# Mutating a minibinder against putative ferric-chelate reductase 1

A phenylalanine on a loop, right after an arginine, is the landmark of this site on putative ferric-chelate reductase 1 from Folsomia candida. Structures and effects on binding all come from computation here, not from experiment.

Target sequence: MRNRVVCLLIIVMNSGNRVHFADSFSVSVPATRSVCKSMKPGHDQYKPQASSSSPGNVTTDITQVRGGETVDVTIYARNGEKFKGFYIQARDEKGAPIGTFNENTYVKTHSCGGIKSNAAHHVNSEDKTKVQVSWTAPANYNGRVQILATIVQRFNTYWTGIKANAISVVG

Starting binder, 74 residues: MSERERRRLLRRFRRIGRRAGYTEKQVASFAAFHKGGFVFNEEILERLSAEDLRRNIRLLRRMIREDREIAAAQ

Folding the sequences together gives this model.
């Protein structure tokens, strides 16, 4: 498998040999290796902000779960702050993204390393104070899982490495 | 023509981005972020409708204005 991108193509030919299509951005595009590793919004000239200044956090409802069971993940802003975008992975002890995020009205997913829906992100850039999404632990996994989030307050102002409490996945 | 207007708006969007110090990749990432996601793909610029481009121009101008306001408050 080389390409997991599904594009809705409406081909409009004109005298310039241009190909145009109506884009449904809800259709996933392949995540680049760099985005999956860095969890950055793709701006080389802007550094992430210091973690201590983050306008928000990520939490989970529980910290122990069996393989195949779900954890509710919440990204929220504090003290009247807002954010426009986010990106979430759950990583194993080797730093590899694992498990599956379940899409909803406010959350879309894409695949890192060929594993379906193991990263979750915003569906639009409207101001948000709270977003919730469920994560399903892999079957047959035993170990520690770290939920990591990137929070984007403005396109050029973001925090990486926002961590929830670790989750123990048992069997 | 709709395609001619789209190309004119795309040139304007790129110009605004360039004057704000953005590369082509960064302009594409801006558009992708506002449509939802972190993955940037320069092909998105070819997929943007005229309406998308008008929206992105407004959003980019707003961000530039806000950046100036933040800098002035520092």
């Amino acid at each position: 498998m080389r390409n997991r991108v599904v594009c809705l193509l409406i081909i409009v030919m004109n005298s310039g040999n241009r190909v145009h299509f109506a884009d449904s951005f809800s259709v996933s595009v392949p995540a680049t290796r760099s985005v999956c590793k860095s969890m950055k919004p793709g701006h080389d000239q802007y550094k992430p902000q210091a973690s201590s200044s983050s306008p928000g956090n990520v939490t989970t409802d529980i910290t122990q779960v069996r393989g195949g069971e779900t954890v509710d993940v919440t990204i929220y802003a504090r003290n009247g702050e807002k954010f426009k975008g986010f990106y979430i992975q759950a990583r194993d002890e080797k730093g590899a993204p694992i498990g599956t995020f379940n899409e909803n009205t406010y959350v879309k997913t894409h695949s890192c390393g060929g594993i379906k829906s193991n990263a979750a992100h915003h569906v639009n850039s409207e101001d948000k104070t709270k977003v919730q999404v469920s994560w399903t632990a892999p079957a047959n996994y035993n170990g520690r899982v770290q939920i990591l989030a990137t929070i984007v307050q403005r396109f050029n102002t973001y925090w990486t490495g926002i961590k929830a409490n670790a989750i123990s996945v048992v069997g | 023509m709709s395609e001619r207007e789209r190309r004119r708006l795309l040139r304007r969007f790129r110009r605004i981005g360039r004057r704000a110090g953005y590369t082509e990749k960064q302009v594409a990432s801006f558009a992708a972020f506002h449509k939802g996601g972190f993955v940037f793909n320069e092909e998105i610029l070819e997929r943007l409708s005229a309406e998308d481009l008008r929206r992105n121009i407004r959003l980019l101008r707003r961000m530039i204005r806000e950046d100036r306001e933040i800098a002035a408050a520092q």

Each trial mutates the parent, the best binder so far, and is compared with it.

## Trial 1

True or false: Asp67Leu would boost the binder's affinity.

Prediction: False; affinity falls sharply. Asp67, on the binder's third helix, makes a salt bridge with target Arg154 and a hydrogen bond to Asn156. Leucine can form neither, which probably explains why no reliable pose emerges.

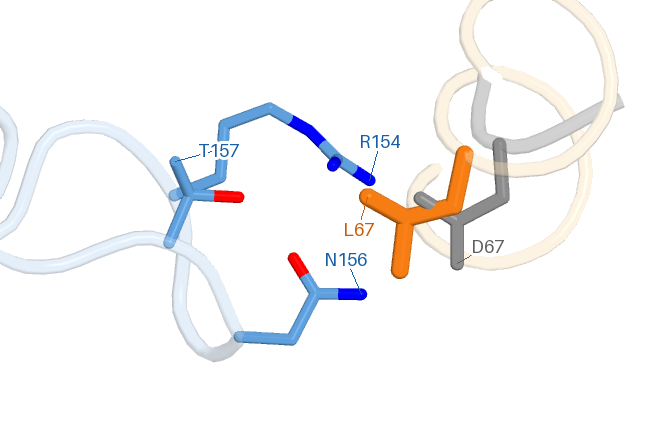
Asp67Leu overlaid on the parent's pose, with the old side chain gray, the new one orange, and target Arg154, Asn156 and Thr157 blue. The close-ups each come from a single predicted structure, whose polar contacts are dashed; only those that persist from model to model count as bonds in the text.

## Trial 2

Can Ser29Pro, Phe30Ile, Arg47Ala and Asp67Asn together be regarded as beneficial?

Prediction: No, they are highly detrimental. The variant cannot be placed with confidence. In the parent, Ser29 and Phe30 of the second helix rest against target Phe155, while loop residue Arg47 has no regular partner. Proline may distort that helix, and asparagine removes the charge facing target Arg154, but the effects cannot be separated.

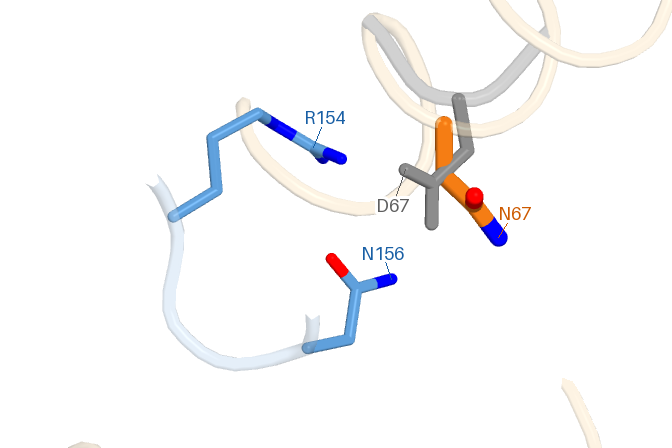
Asp67Asn overlaid on the parent's pose, near target Arg154 and Asn156.

## Trial 3

Would the Ser29Gln variant lose its grip on the target?

Prediction: No, its grip stays about the same. Glutamine keeps serine's contact with target Phe155, reaches His43 and hydrogen-bonds to the Gly42 backbone. As the pose shifts, binder Lys25 pairs with target Asp44, but binder Gly37 loses its hydrogen bonding to His122. Gains and losses seem to cancel, and the parent stays.

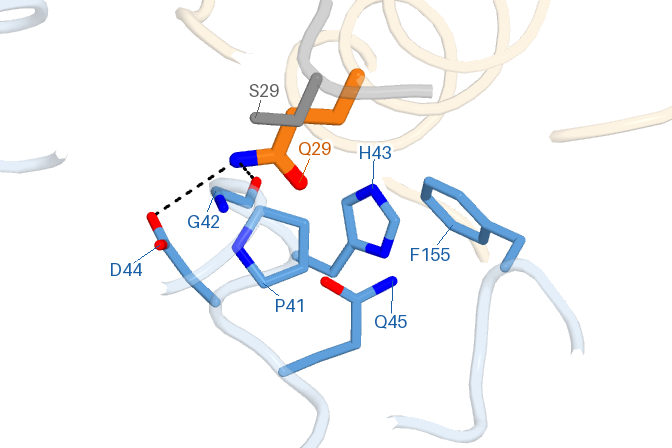
Ser29Gln beside target Gly42, His43 and Phe155.

## Trial 4

Is binding gained or reduced with Glu3Arg and Ile70His?

Prediction: Reduced. Position 3, on the first helix, has no lasting target contact either way. His70, on the third, presses against target Arg154, which isoleucine only grazed. The binder shifts, and Arg154 loses its salt bridge to Glu66 and its hydrogen bond to the Met63 backbone, a plausible source of the decline.

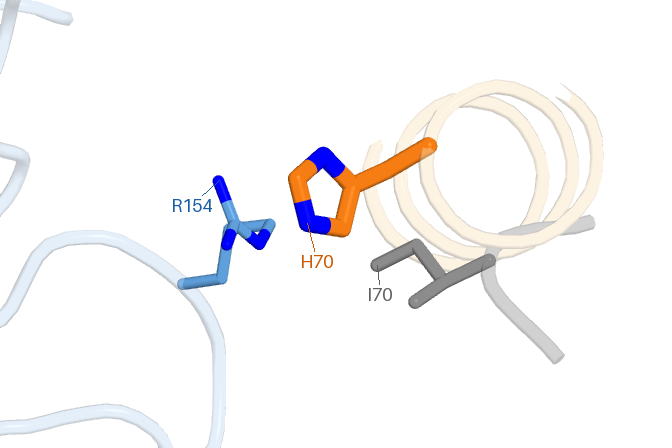
Ile70His beside target Arg154.

## Trial 5

Suppose only variants that improve binding are worth making. Does Phe38Ile qualify?

Prediction: It doesn't; binding drops steeply. Phe38 reaches from a binder loop into a pocket lined by target residues including Val35, Pro41, Phe86, Tyr87, His122 and Val152. Isoleucine merely brushes target His121, and the pose moves. Being hydrophobic is apparently insufficient: the pocket seems to need a large, flat ring.

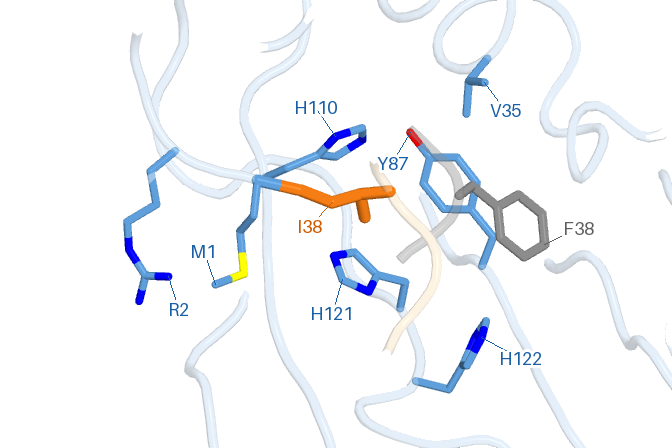
Phe38Ile with target Val35, Tyr87, His121 and His122.

## Trial 6

In which direction do Gly21Thr and Phe33Glu shift affinity?

Prediction: Downward, and far. No dependable pose is found. Gly21 lies in a loop without a steady target partner, whereas Phe33, on the second helix, nestles among target Lys84, Gly85, His122, Val152 and Phe155. Exchanging that ring for a charge is the likelier cause, though replacing glycine could also strain the loop.

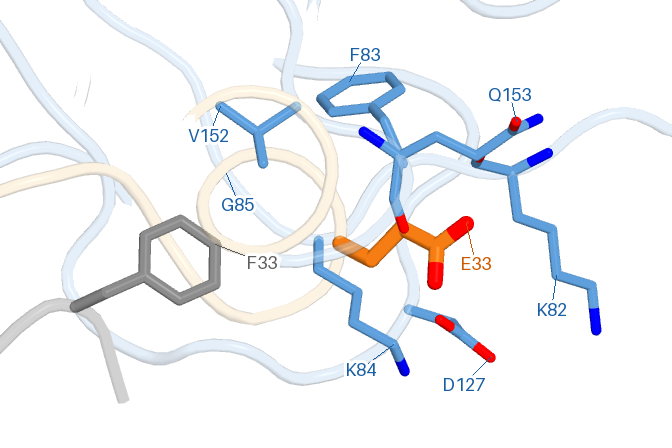
Phe33Glu overlaid on the parent's pose, near target Lys84, Gly85 and Val152.

## Trial 7

True or false: Tyr22Leu, Ser29Ile, Val39Tyr and Met63Ala together would boost affinity.

Prediction: False; affinity goes down substantially. In the binder's loops, Leu22 loses tyrosine's contact with target Tyr46, and position 39 trades target Val29 for Ala31. Ile29 still meets target Phe155, but Ala63 gives up methionine's hold on Arg154 and Phe155. The pose shifts, and no single mutation can be blamed.

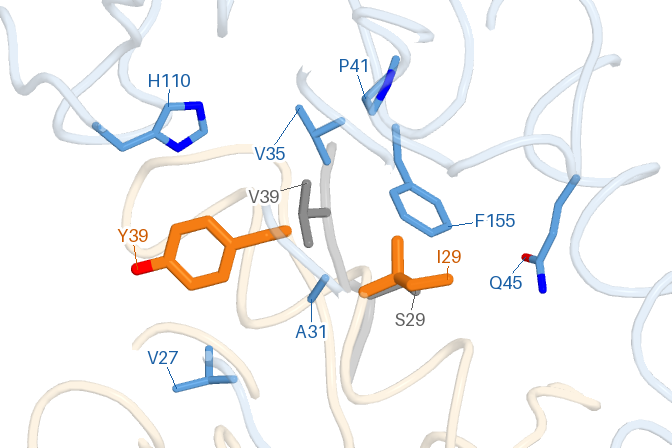
Val39Tyr and Ser29Ile near target Ala31 and Phe155, with the parent overlaid on the new pose.

## Trial 8

Can Glu46Tyr, Met63Trp, Asp67Arg and Ile70Leu be considered a beneficial set?

Prediction: No, the set is detrimental. Loop position 46 stays out of contact, and Leu70 no longer grazes the target. Trp63 lies against target Phe155 and Asn156, while Arg67 only skims Asn156. The binder moves, and the salt bridges from positions 66 and 67 to target Arg154 vanish, as might be expected when positive charges face each other.

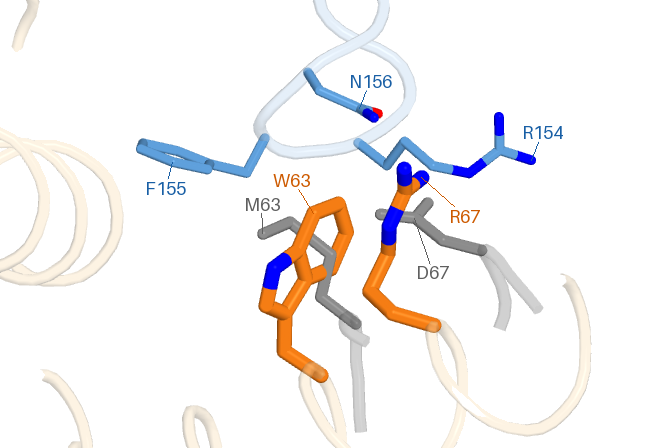
Met63Trp and Asp67Arg with target Arg154, Phe155 and Asn156.

## Trial 9

Would a variant carrying Phe33Pro and Ile70Met lose its grip?

Prediction: Yes, its grip loosens greatly. The modelled pose becomes unreliable. Proline removes the ring lying against target Gly85, His122 and Val152, and may bend the second helix too. Ile70 hardly touches target Arg154, so position 33 is the stronger suspect.

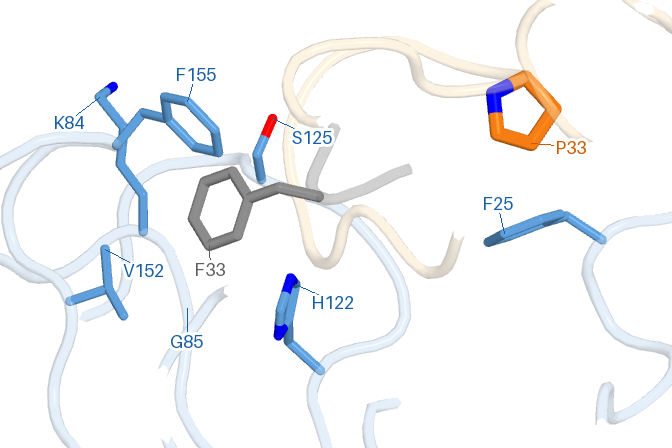
Phe33Pro overlaid on the parent's pose, near target Gly85, His122 and Val152.

## Trial 10

Is binding gained or reduced with His34Leu, Phe40Asp, Ile44Val and Arg47Glu?

Prediction: Reduced. Leu34, on the second helix, cannot keep histidine's hydrogen bond to target Ser125. In the following loop, Asp40 swaps packing against target Gly42 for a hydrogen bond to Ser34, Val44 loses Phe25, and Glu47 meets Val27. The new contacts in this shifted pose apparently fail to repay those lost.

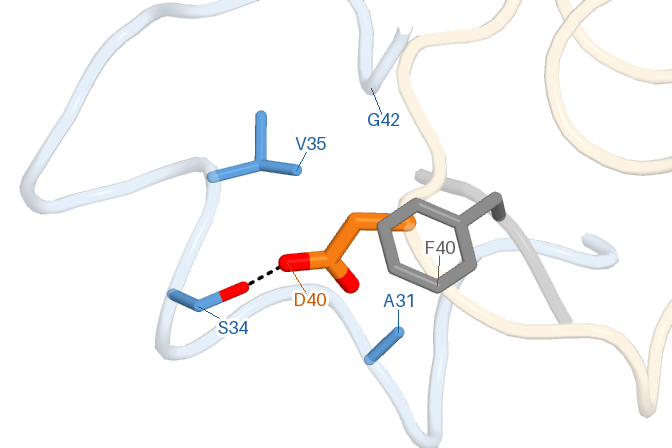
Phe40Asp with target Ser34 and Gly42.

## Trial 11

If only improved binders are worth making, does the combination of Gln26Ile, Phe38Trp, Asn41Tyr and Met63Asp qualify?

Prediction: It qualifies; binding goes up. Trp38 fills the pocket and adds a hydrogen bond to the backbone of target Lys40, something phenylalanine's ring cannot do. Asp63 gives up methionine's packing against target Phe155 but gains a salt bridge with Arg154. Ile26, on the second helix, moves from target Gln45 to His43 and Phe155, and Tyr41 finds Phe25 and Val29 where asparagine had no steady contact.

Elsewhere, binder Arg55 gains a hydrogen bond to target Ser125, and backbone bonding switches from binder Gly37 with target His122 to Gly36 with His121. The credit cannot be divided, and all four mutations enter the new parent.

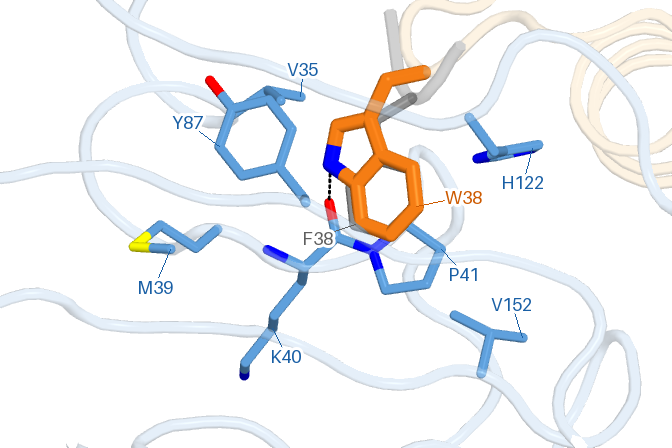
Phe38Trp with target Lys40, Pro41, Tyr87 and His122.

## Trial 12

Which way do Phe33His, Ile44Pro, Arg55Phe and Asp67Asn move affinity?

Prediction: Steeply downward. No trustworthy pose remains. Histidine puts a smaller, more polar ring at position 33, and proline constrains the loop at 44, which has no steady contact in this parent. On the third helix, Phe55 cannot reproduce arginine's bonds to target Ser125 and Glu126, nor Asn67 the salt bridge to Arg154. Any of these could contribute.

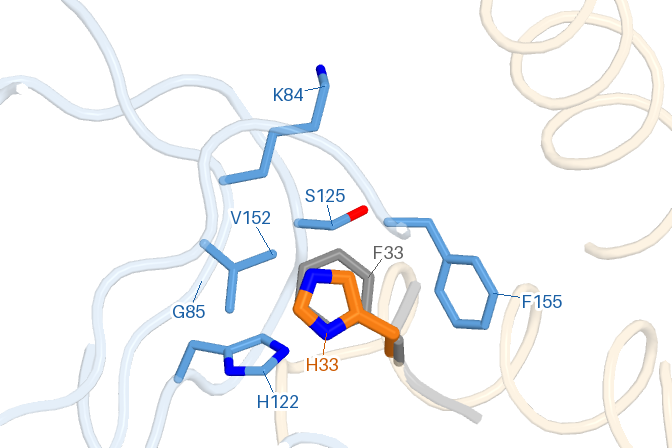
Phe33His overlaid on the parent's pose, near target Lys84, His122 and Val152.

## Trial 13

True or false: Ala32Asn would raise affinity for the target.

Prediction: True, affinity goes up. Neither alanine nor asparagine at this second-helix position touches the target consistently, so the contacts do not explain the gain. Asn32 is carried forward.

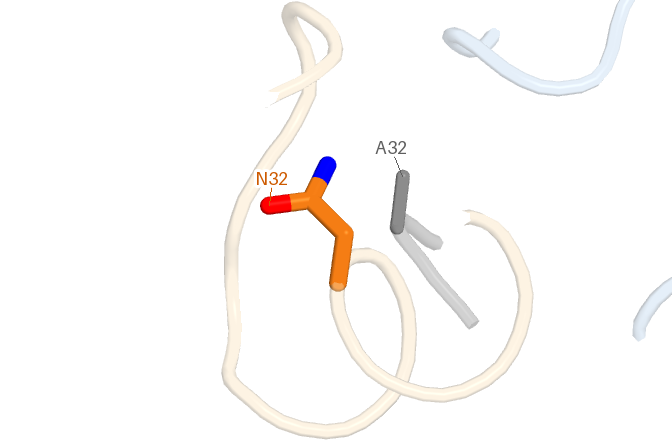
Ala32Asn, with no target residue close enough to be drawn.

## Trial 14

Can Ser29Gln with Lys35Met be regarded as beneficial?

Prediction: Yes, the pair is beneficial. Gln29 again hydrogen-bonds to the backbone of target Gly42 while touching Phe155. Lys35, late in the second helix, only brushed target Lys108 and Val123; methionine finds a hydrophobic partner in Phe25. Binder Tyr41 gains target Val27, although Phe33 loses Ser125 and Phe155. Ser29Gln alone was neutral in a different parent, so the gain could reflect Met35, the new background or both. Both mutations join the parent.

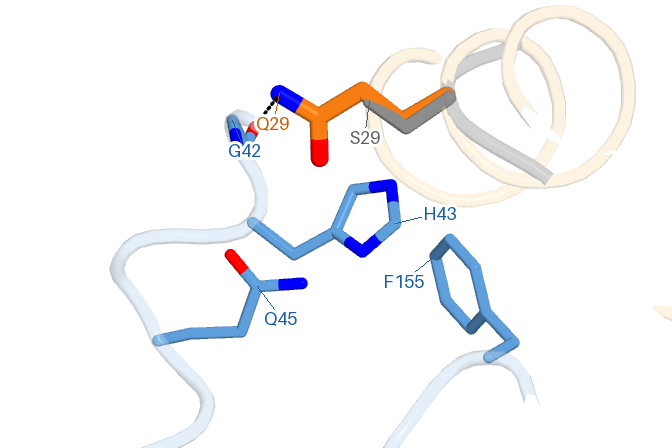
Ser29Gln near target Gly42 and Phe155, with the parent overlaid on the new pose.

## Trial 15

Would Phe30Met with Phe33Tyr cost the binder its grip?

Prediction: No, its grip is essentially unchanged. Met30 takes over the contact with target Phe155. Tyr33 keeps target His43, Lys84 and Val152, exchanging Gly85 and His122 for Ser125 and Phe155. Binder Arg58 gains a salt bridge to target Glu126, while Gln29 loses its bond to Gly42. These similar side chains seem tolerated, but the parent stays.

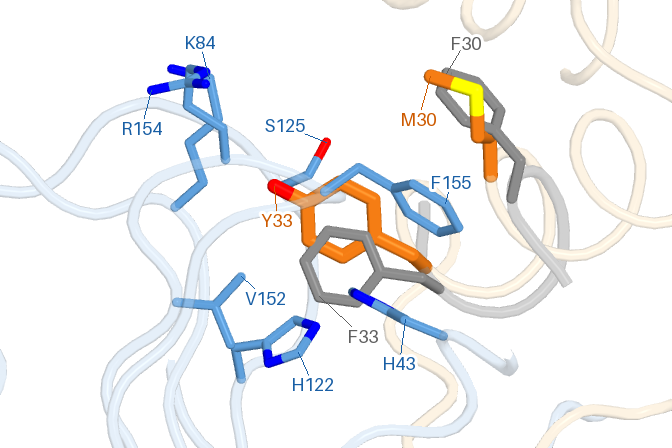
Phe33Tyr and Phe30Met with target Lys84, Val152 and Phe155.

## Trial 16

Is binding gained or reduced with Ile26Gln, Gly36Ala, Trp38Thr and Arg55Asn?

Prediction: Greatly reduced. Gln26 hydrogen-bonds to target Gln45, but the pose shifts and Ala36 loses glycine's backbone bond to His121. Thr38 touches only target Val35 and Tyr87, and Asn55 no longer holds Ser125 or Glu126. An underfilled pocket is a likely cause, given the Phe38Ile result, though it is not isolated here.

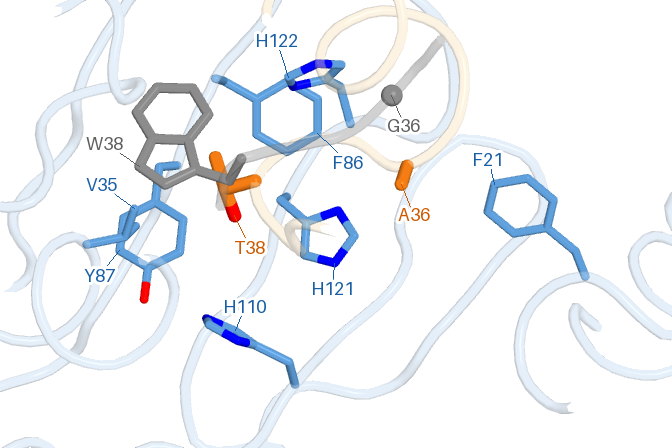
Trp38Thr and Gly36Ala with target Val35, Tyr87 and His121.

## Trial 17

With room only for variants that bind better, does Gln29Asn qualify?

Prediction: It doesn't; binding goes down. The shorter amide keeps both the hydrogen bond to target Gly42 and the contact with Phe155. Binder Tyr41 loses target Val27 while Phe33 regains Ser125, but these small changes offer no clear explanation.

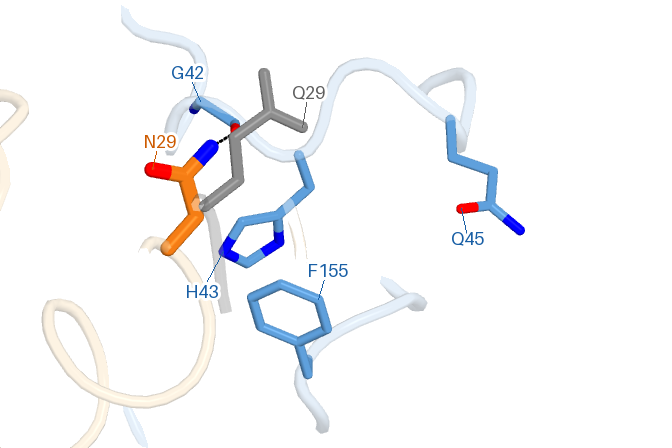
Gln29Asn with target Gly42 and Phe155.

## The best design

The best design comes from trial 14 and is predicted to bind far better than the starting binder, with a confidently modelled interface. It carries Gln26Ile, Ser29Gln, Ala32Asn, Lys35Met, Phe38Trp, Asn41Tyr and Met63Asp.

Its sequence: MSERERRRLLRRFRRIGRRAGYTEKIVAQFANFHMGGWVFYEEILERLSAEDLRRNIRLLRRDIREDREIAAAQ

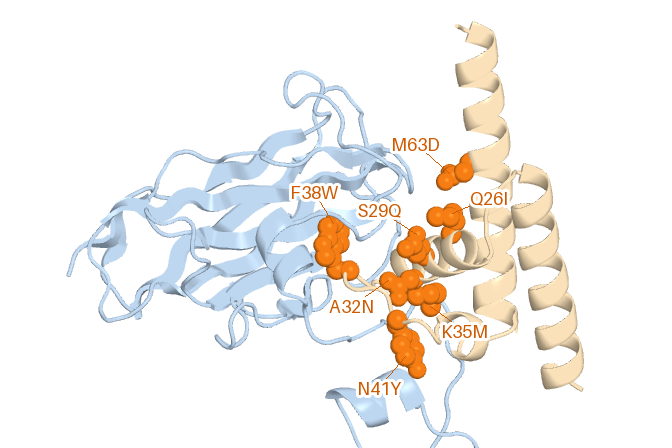
The whole complex, with the target pale blue, the binder pale orange and side chains that differ from the start as orange spheres.

## What the target wants

The predictions favor a large aromatic at binder position 38, filling the pocket around target Phe86, Tyr87 and His122; tryptophan also bonds to the Lys40 backbone. They favor phenylalanine or tyrosine at 33, against target Lys84 and Val152. Facing target Arg154, they favor acidic residues at 63, 66 and 67, with the most direct evidence for Asp67.

The supporting contacts rest mostly on combined mutations. Binder Ile26, Gln29 and Phe30 surround target Phe155, with glutamine preferred to asparagine at 29. Met35, Val39, Tyr41 and Ile44 cover the target's hydrophobic stretch from Phe25 to Val35, while His34 and Arg55 supply polar partners for Ser125 and, in arginine's case, Glu126. Asn32 is favored for no visible reason.

The predictions argue against small or branched side chains at 38 and against removing or reversing the charge at 67. Proline in the second helix, and glutamate or histidine at 33, also look risky, though each appears only alongside other mutations.